Designing a minibinder for a Chlorobiales thioredoxin-domain protein

The target is a thioredoxin domain-containing protein from Chlorobiales, and the sequence used here may be just one domain of it. The site is a patch of loops and short helical stretches that mixes greasy and charged side chains. Every structure and outcome below is a computed prediction, with no assay behind it.

Target sequence: MLKIGDVAPEFELDSTDGTKVKLSDFRGKKNVLLSFYPLDFTPVCTAQNCSYSQDLSGFEQYDTVVLPISADSKFAHAAFREKYAMTHHLLSDLHRSAIKSYDVLFEPLNVSKRAYFLIGKDGLLKWMHIENELKDSRTNEELLNAVKSHVN

Starting binder, 74 residues: GDDDDDDDDIELLEKLEKKVVIIQYERSEKIIEKLEDIEDEDEKYFYILIIMKLANVIVDELELLIEEIEKNNQ

Modelled complex:
Amino acid sequence: MLKIGDVAPEFELDSTDGTKVKLSDFRGKKNVLLSFYPLDFTPVCTAQNCSYSQDLSGFEQYDTVVLPISADSKFAHAAFREKYAMTHHLLSDLHRSAIKSYDVLFEPLNVSKRAYFLIGKDGLLKWMHIENELKDSRTNEELLNAVKSHVN
Amino acid sequence: GDDDDDDDDIELLEKLEKKVVIIQYERSEKIIEKLEDIEDEDEKYFYILIIMKLANVIVDELELLIEEIEKNNQ
């Protein structure tokens, strides 16, 4: 569906910081790594999101913001973020609008697949990966290498 | 209708939703603890996903109800 060089689909989603976040907010300012994941509080999703909090400076080195997204409500996200003392914010795609436009819906459970989309400051898709299984994930090192290779 | 009554309903539903999130999270943790003796990590992970998805259904429905009330008040 999406391919490298496409204009990345726009979204407007509730964030745990109390604002609505649009992809276009970052145009001309930051690269964006979208990190779609299935569900709050599950082991792989917890480990992945905690690792982002531990390594945000690595992504900032490449002028890149990490935006984790799931279909959980903003209240579930707030509880998840608080329980694990995360230092970054989570985006709520309750209606699956971004999940569908990025073609990462896992239909049997109506949740997102685990997937990553790297979007440049120009709004174009630079790199992407969709995991074959919901339990599979990439390490921060693998993600940082992808960022380094595709955003200068 | 009286707009104050609709605003009171939305506030009550949001208050309920915050309570439901906490209850469902705590309940889900207790259920997941009972899965600790499952050795197959793939099977255990799949059950945890189902349990957490089920726990969120009520929260999802409450948010959709709030949005429908807000839409009808436009």

At the start, the binder's first helix lies against the target's Phe75 and Phe41 and makes a salt bridge to Lys83. Its second helix runs from the target's Lys135 and Pro43, past Leu109 and Asp72, to Leu94 and His95. Each trial alters the current lead, which is initially this design.

The first trial is Asn56→Ser. Should it be adopted, the target is predicted to be held more tightly. The binder's Asn56, on the second helix, hydrogen-bonds to the target's Asp72, whereas serine only grazes Asp72 and Leu39. Further along, the binder's Glu63 gains hydrogen bonds to the target's Ser73 and the backbone of Lys74, despite nearing the like charge of Asp14. A smaller side chain may let the helix settle better. This variant becomes the current lead.

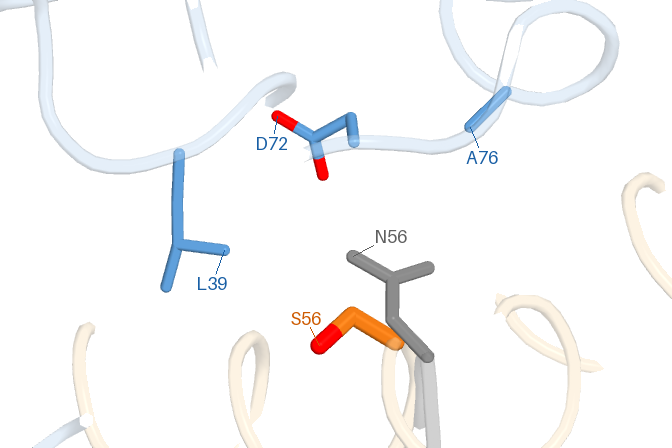
Asn56→Ser beside the target's Leu39, Asp72 and Ala76, with the old side chain gray, the new one orange and target residues blue. Here and below, any dashes link polar atoms that lie close in one sampled model; the description keeps to bonds found in a majority of the models.

Here's the takeaway for Tyr25→Leu: predicted binding deteriorates sharply. Tyr25, on the first helix, rests against the target's Phe41, and with leucine the model finds no reliable way to dock the binder. Leucine is greasy too, but probably lacks the reach and flat face that suit an aromatic neighbor.

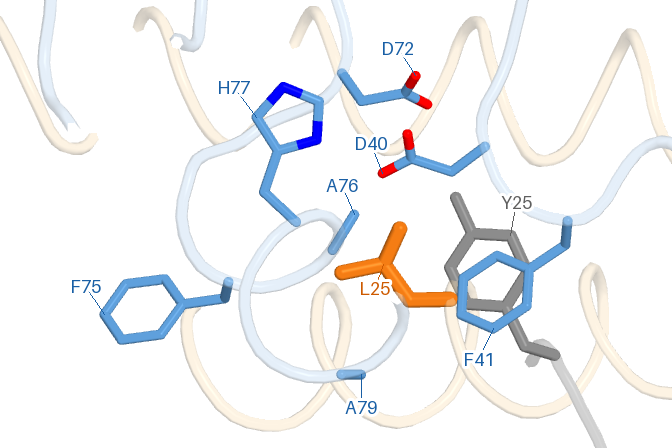
Tyr25→Leu, overlaid on the earlier pose, near the target's Phe41, Phe75 and Ala76.

Introduce Asp7→Asn, Lys19→Ile and Ile69→Leu together and you get a steep decline in predicted binding. No dependable pose emerges, although none of the original residues, two on the first helix and one on the second, steadily touches the target. The contacts do not explain this result.

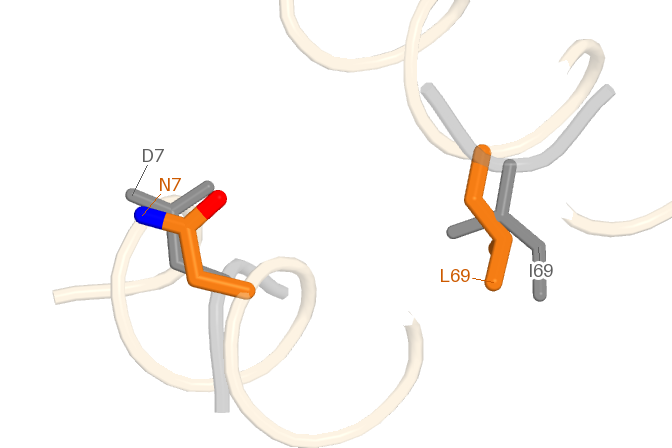
Asp7→Asn and Ile69→Leu, overlaid on the earlier pose, with no target residue close enough to draw.

The computed effect of Glu26→Pro on binding is strongly detrimental. Glu26 has no lasting target contact, yet the variant cannot be placed with confidence. Proline lacks the backbone NH that a helix needs, so it may distort the first helix right beside Tyr25.

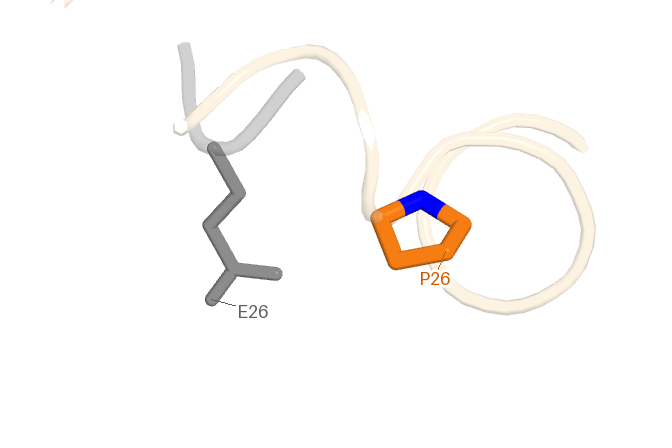
Glu26→Pro, overlaid on the earlier pose, with no target residue in range.

Benchmarked against the current lead, a variant with Lys18→Arg, Ile22→Lys and Tyr25→Leu ranks far lower for predicted binding. In the lead, Lys18 leans on the target's Phe75, Tyr25 meets Phe41, and Ile22 has no steady partner. The variant's pose is uncertain. Leu25 did this on its own, so we learn little about the other two changes.

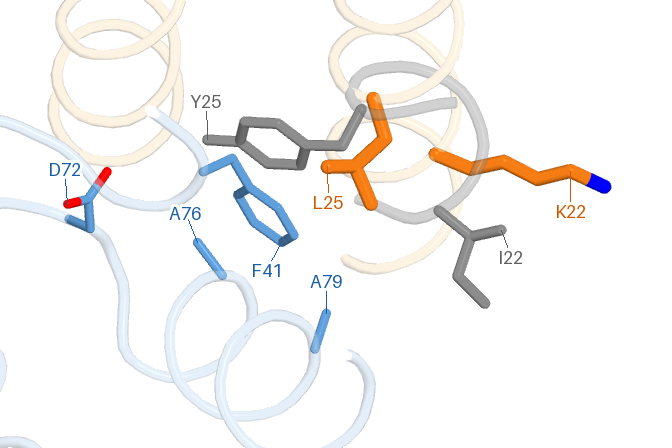
Tyr25→Leu and Ile22→Lys, overlaid on the earlier pose, near the target's Phe41, Ala76 and Ala79.

Next the binder receives Glu17→Thr and Val21→Ala. What follows is a large enhancement of predicted binding. Both first-helix positions touch the target's Phe75 before and after, though position 21 lets go of Ala76. The binder's Glu29 gains a hydrogen bond to Tyr84, its Glu63 reaches Phe75, and its Lys53 shifts its packing from Leu109 to Leu39. Meanwhile its Asp60 loses a salt bridge to Arg96, and its Asp42 stops pressing against Lys135. Shorter side chains plausibly give the Phe75 ring room to nestle in, but neither change is tested alone. Both pass into the current lead.

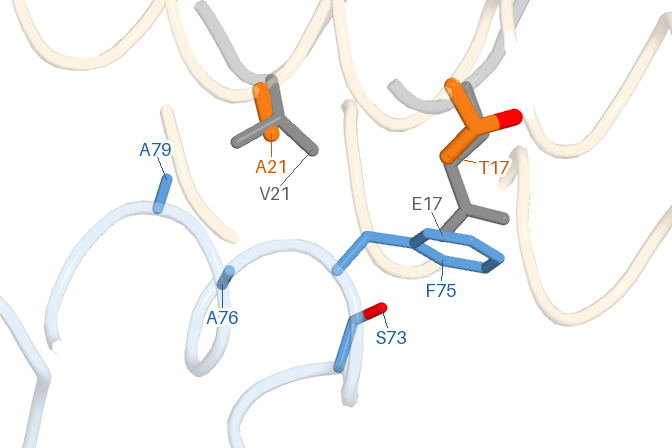
Glu17→Thr and Val21→Ala with the target's Ser73, Phe75, Ala76 and Ala79.

Should Lys53→Met, Asp60→His and Ile66→Trp be adopted, the target is expected to be held much more weakly. All sit on the second helix. Met53 lies against the target's Leu39 and Leu109 and removes a like-charge clash with Arg96, but cannot make lysine's hydrogen bond to the Leu109 backbone. His60 keeps Leu94 but drops a hydrogen bond to the Ser73 backbone, and Trp66 loses isoleucine's contact with Phe75. Any of these losses could matter, and a new salt bridge from the binder's Lys18 to Glu82 does not offset them.

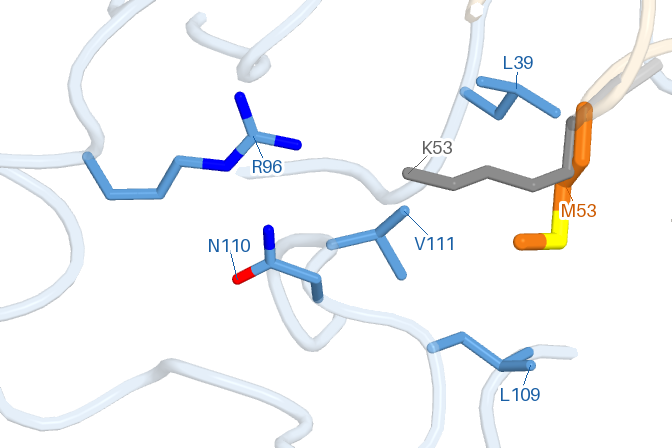
Lys53→Met among the target's Leu39, Arg96, Leu109 and Val111.

The takeaway for Ile22→Lys alone is that predicted binding holds steady. Isoleucine just brushes the target's Ala79 and Glu82, while lysine forms a salt bridge with Glu82. Elsewhere the binder's Lys53 slips off Leu39. An exposed ion pair often earns little because water already satisfies both charges, which may be the case here. The lead keeps Ile22.

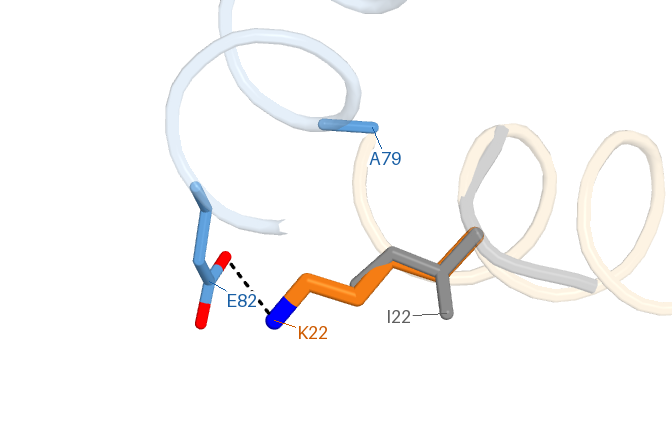
Ile22→Lys with the target's Ala79 and Glu82.

Introduce Ile48→Met with Ser56→Tyr and the prediction is a large decline in binding. On the second helix, Met48 keeps the target's Pro43 but loses Thr42, and Tyr56 reaches across to Phe41 and Ala76. The binder's Tyr25 trades Ala76 for Lys83 and Tyr84, and its Glu29 loses its bonds to those two. The new ring may crowd its first-helix neighbors out of place, though Met48 could share the blame.

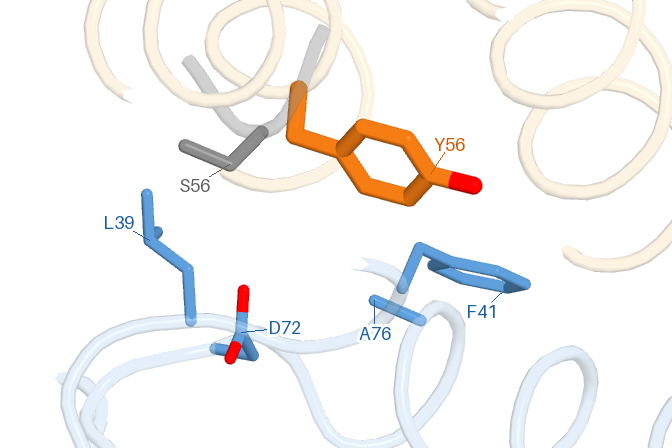
Ser56→Tyr with the target's Leu39, Phe41, Asp72 and Ala76.

The modelled effect of Lys18→Trp plus Glu67→Leu on binding is severely detrimental. In the lead, Lys18 skims the target's Phe75 and Glu82, and Glu67, late in the second helix, hydrogen-bonds to His95. The variant has no trustworthy pose. Leucine cannot make that bond and tryptophan may be too bulky beside Phe75, but the two effects cannot be separated.

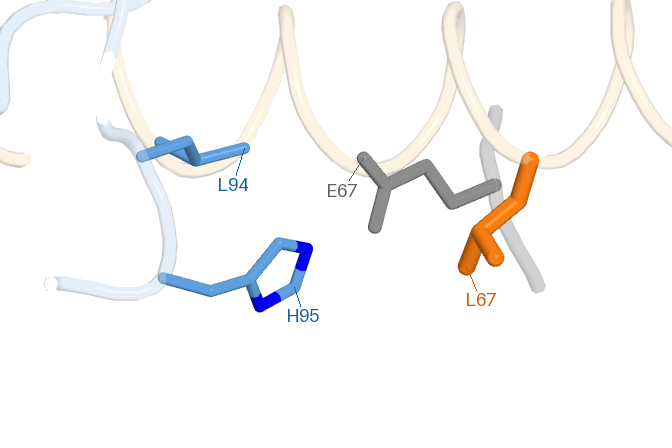
Glu67→Leu, overlaid on the earlier pose, by the target's Leu94 and His95.

Benchmarked against the current lead, which now has Thr17 and Ala21, Tyr25→Leu again ranks far lower for predicted binding. Tyrosine here touches both Phe41 and Ala76 of the target, and without it the docking is once more uncertain. The gains around Phe75 apparently cannot stand in for this ring.

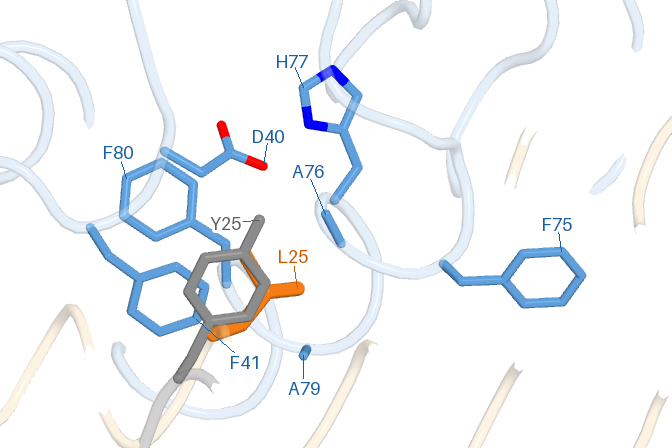
Tyr25→Leu, overlaid on the earlier pose, near the target's Phe41, Ala76 and Phe80.

The same lead is then given Glu26→Pro, and what follows is a major impairment of predicted binding. This time there is a pose, in which the binder's Leu49 picks up the target's Leu134 and its Lys53 picks up Val111. Neither residue at position 26 steadily contacts the target, so helix strain remains the likelier explanation.

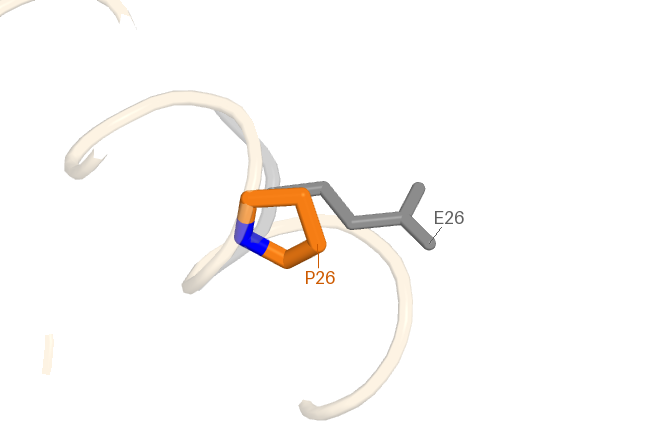
Glu26→Pro, with no target residue near enough to show.

Should Glu63→Val be adopted, the predicted hold on the target is far weaker. Valine still touches the target's Ser73, Phe75 and Leu94 and removes the like charge near Asp14. But it gives up the hydrogen bonds to Ser73 and the Lys74 backbone, and the binder's Asp60 loses its own bond to the Ser73 backbone. These polar links seem worth more than relief from the repulsion.

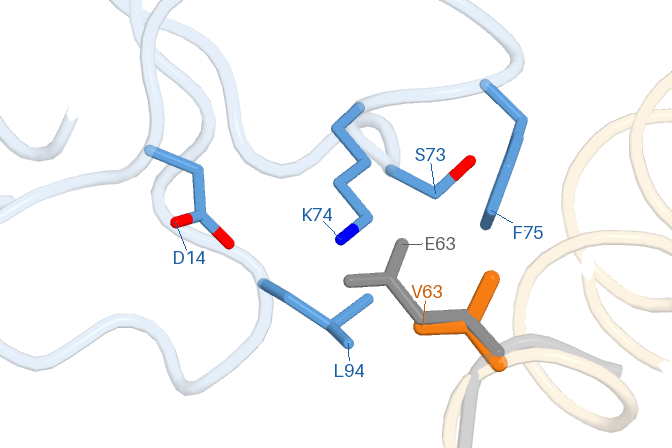
Glu63→Val with the target's Asp14, Ser73, Lys74, Phe75 and Leu94.

For Ile48→Val with Glu63→Lys, the takeaway is that computed binding deteriorates badly. Val48 keeps the target's Thr42 and Pro43. Lys63 lies against the same residues as glutamate did, but lacks its hydrogen bonds and puts a positive charge beside the target's Lys74, even as the binder's Glu14 pairs with that lysine. Given the previous trial, position 63 is the likelier cause, although it is not isolated here.

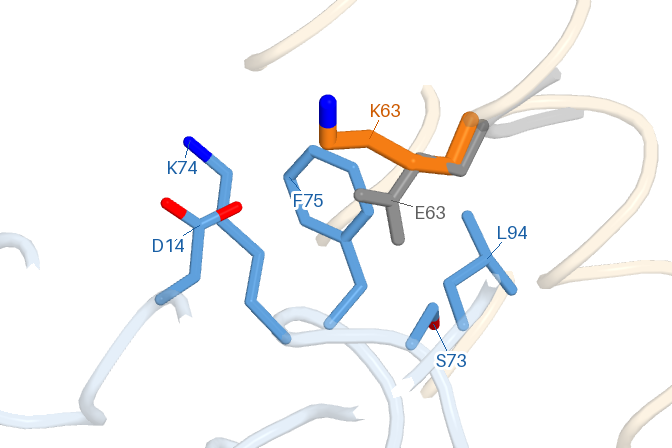
Glu63→Lys with the target's Asp14, Ser73, Lys74, Phe75 and Leu94.

Introduce Glu29→Val, Leu49→Met and Asp60→Arg and you get no real shift in predicted binding. Val29 gives up the bonds to the target's Lys83 and Tyr84 and only grazes Phe41. Met49 extends leucine's contact with Leu109 to Pro38, Leu39 and Thr42. Arg60 stays on Leu94 but loses the Ser73 backbone bond and sits near the like-charged Arg96. Fuller packing may be cancelling polar losses, and the lead stays as it is.

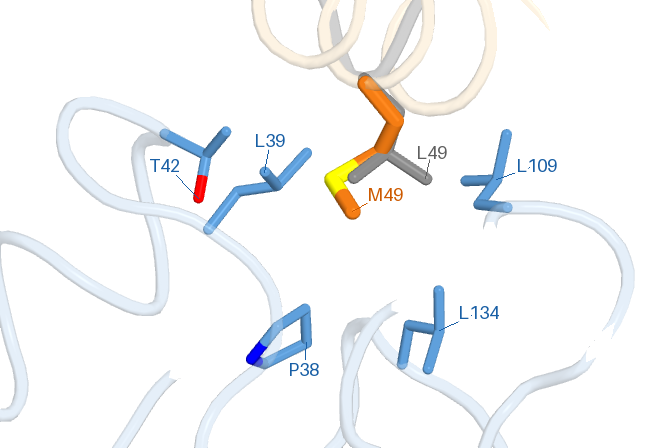
Leu49→Met among the target's Pro38, Leu39, Thr42 and Leu109.

The predicted effect of Ser56→Gln on binding is detrimental. Where serine makes only light contact, glutamine presses on the target's Leu39 and Asp72 and hydrogen-bonds to Asp72, and the binder's Asp60 regains its salt bridge to Arg96. More contact is not necessarily a better fit. With asparagine and the tyrosine-bearing variant also trailing serine, space here looks tight.

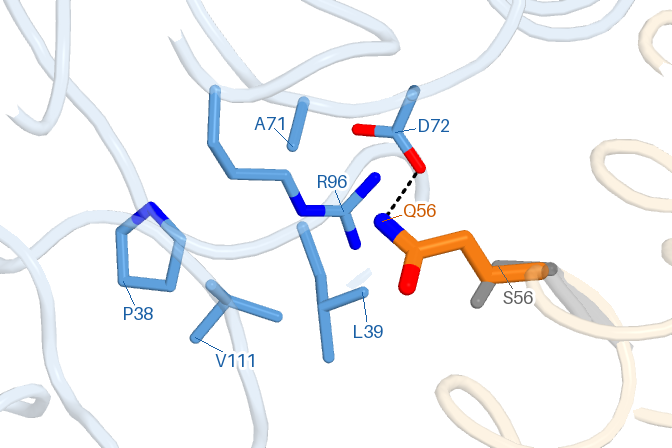
Ser56→Gln with the target's Leu39, Ala71, Asp72 and Arg96.

Benchmarked against the current lead, a variant with Asp9→Ile, Asp60→Ser and Asn72→Leu ranks higher for predicted binding. The binder's positions 9 and 72 have no steady target contact before or after. Ser60 exchanges aspartate's Ser73 backbone bond and Leu94 packing for a light touch on the target's Ala71, Asp72, Ser73 and Leu94. The binder's Ser56 now hydrogen-bonds to Asp72 and its Lys53 reaches Val111, while its Tyr45 leaves Leu134. A small, neutral residue may sit more easily by Asp72, but the distant changes could also help by stabilizing the helices. All three join the current lead.

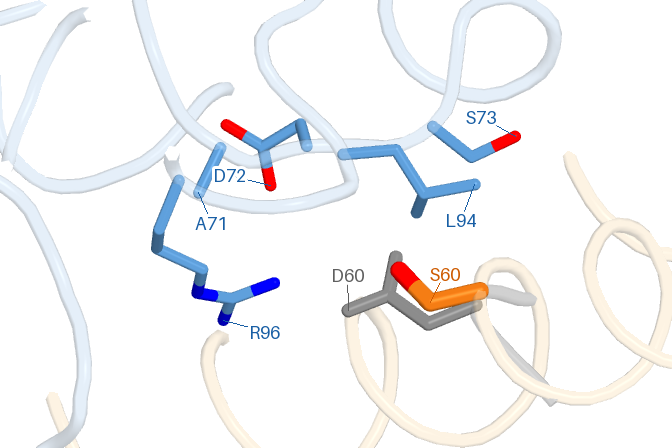
Asp60→Ser with the target's Ala71, Asp72, Ser73, Leu94 and Arg96.

The binder is next changed by Ile23→Val, Tyr25→Leu and Glu43→Lys, and what follows is impaired binding in the prediction. Positions 23 and 43 make no steady target contact. Leu25 now has a pose against the target's Phe41 but misses Ala76. The binder's Lys18 leaves Phe75 for a salt bridge with Glu82, and its Tyr45 returns to Leu134. The drop is milder than with earlier Leu25 variants, but still fits a preference for tyrosine.

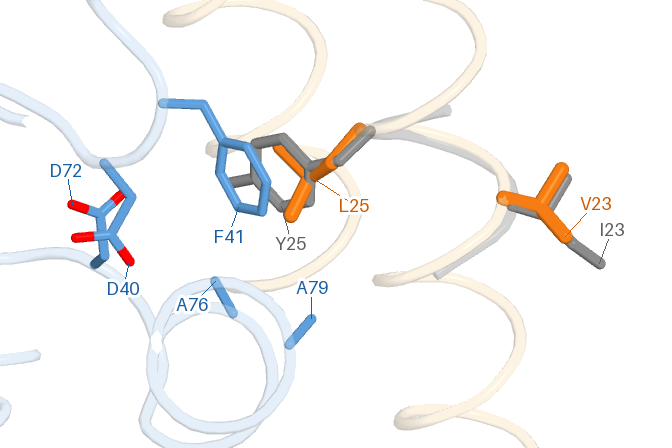
Tyr25→Leu and Ile23→Val near the target's Phe41, Ala76 and Ala79.

Should Lys19→Ile, Ile22→Lys and Val57→Asp be adopted, the target is expected to be held about equally tightly. Positions 19 and 57 have no lasting partner either way, and Lys22 again swaps a glancing contact for a salt bridge with the target's Glu82. The binder's Tyr45 gains a hydrogen bond to the Leu134 backbone, while its Glu29 loses the one to Tyr84. The exchange seems to balance out, and the lead is unchanged.

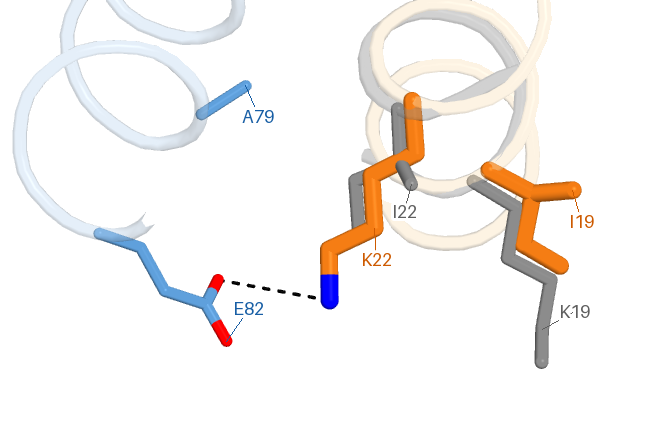
Ile22→Lys and Lys19→Ile, with the target's Ala79 and Glu82.

The best design overall therefore carries Asp9→Ile, Glu17→Thr, Val21→Ala, Asn56→Ser, Asp60→Ser and Asn72→Leu. Its predicted binding is far better than the starting design's, and its interface is modelled with confidence.

Final sequence: GDDDDDDDIIELLEKLTKKVAIIQYERSEKIIEKLEDIEDEDEKYFYILIIMKLASVIVSELELLIEEIEKLNQ

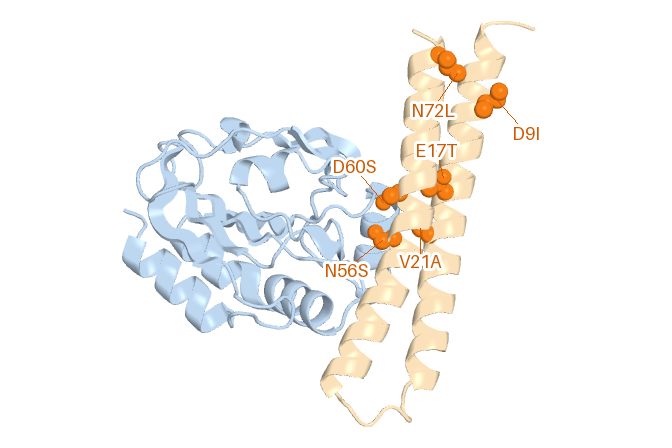
The final complex, with the target pale blue, the binder pale orange and side chains that differ from the start as orange spheres.

For this target, the predictions favor a binder that surrounds the target's Phe75, using compact residues at 17 and 21 alongside Glu14, Lys18, Val59 and Ile66. They favor the binder's Tyr25 against the target's Phe41 and Ala76, and its Glu63 hydrogen-bonding to Ser73 and the Lys74 backbone. Facing the target's Asp72 loop, they prefer a small serine at 56 and, less certainly, at 60. The binder's Ile48, Leu49 and Met52 supply greasy contact with the target's stretch from Leu39 to Pro43 and with Leu109. Polar links run from the binder's Glu29, Asp42, Lys53 and Glu67 to the target's Lys83, Lys135, Leu109 backbone and His95, respectively, though none is tested alone.

The predictions argue against leucine at 25, proline at 26, larger side chains at 56, and giving up the hydrogen bonds at 63. They also offer little reward for adding an exposed salt bridge to the target's Glu82.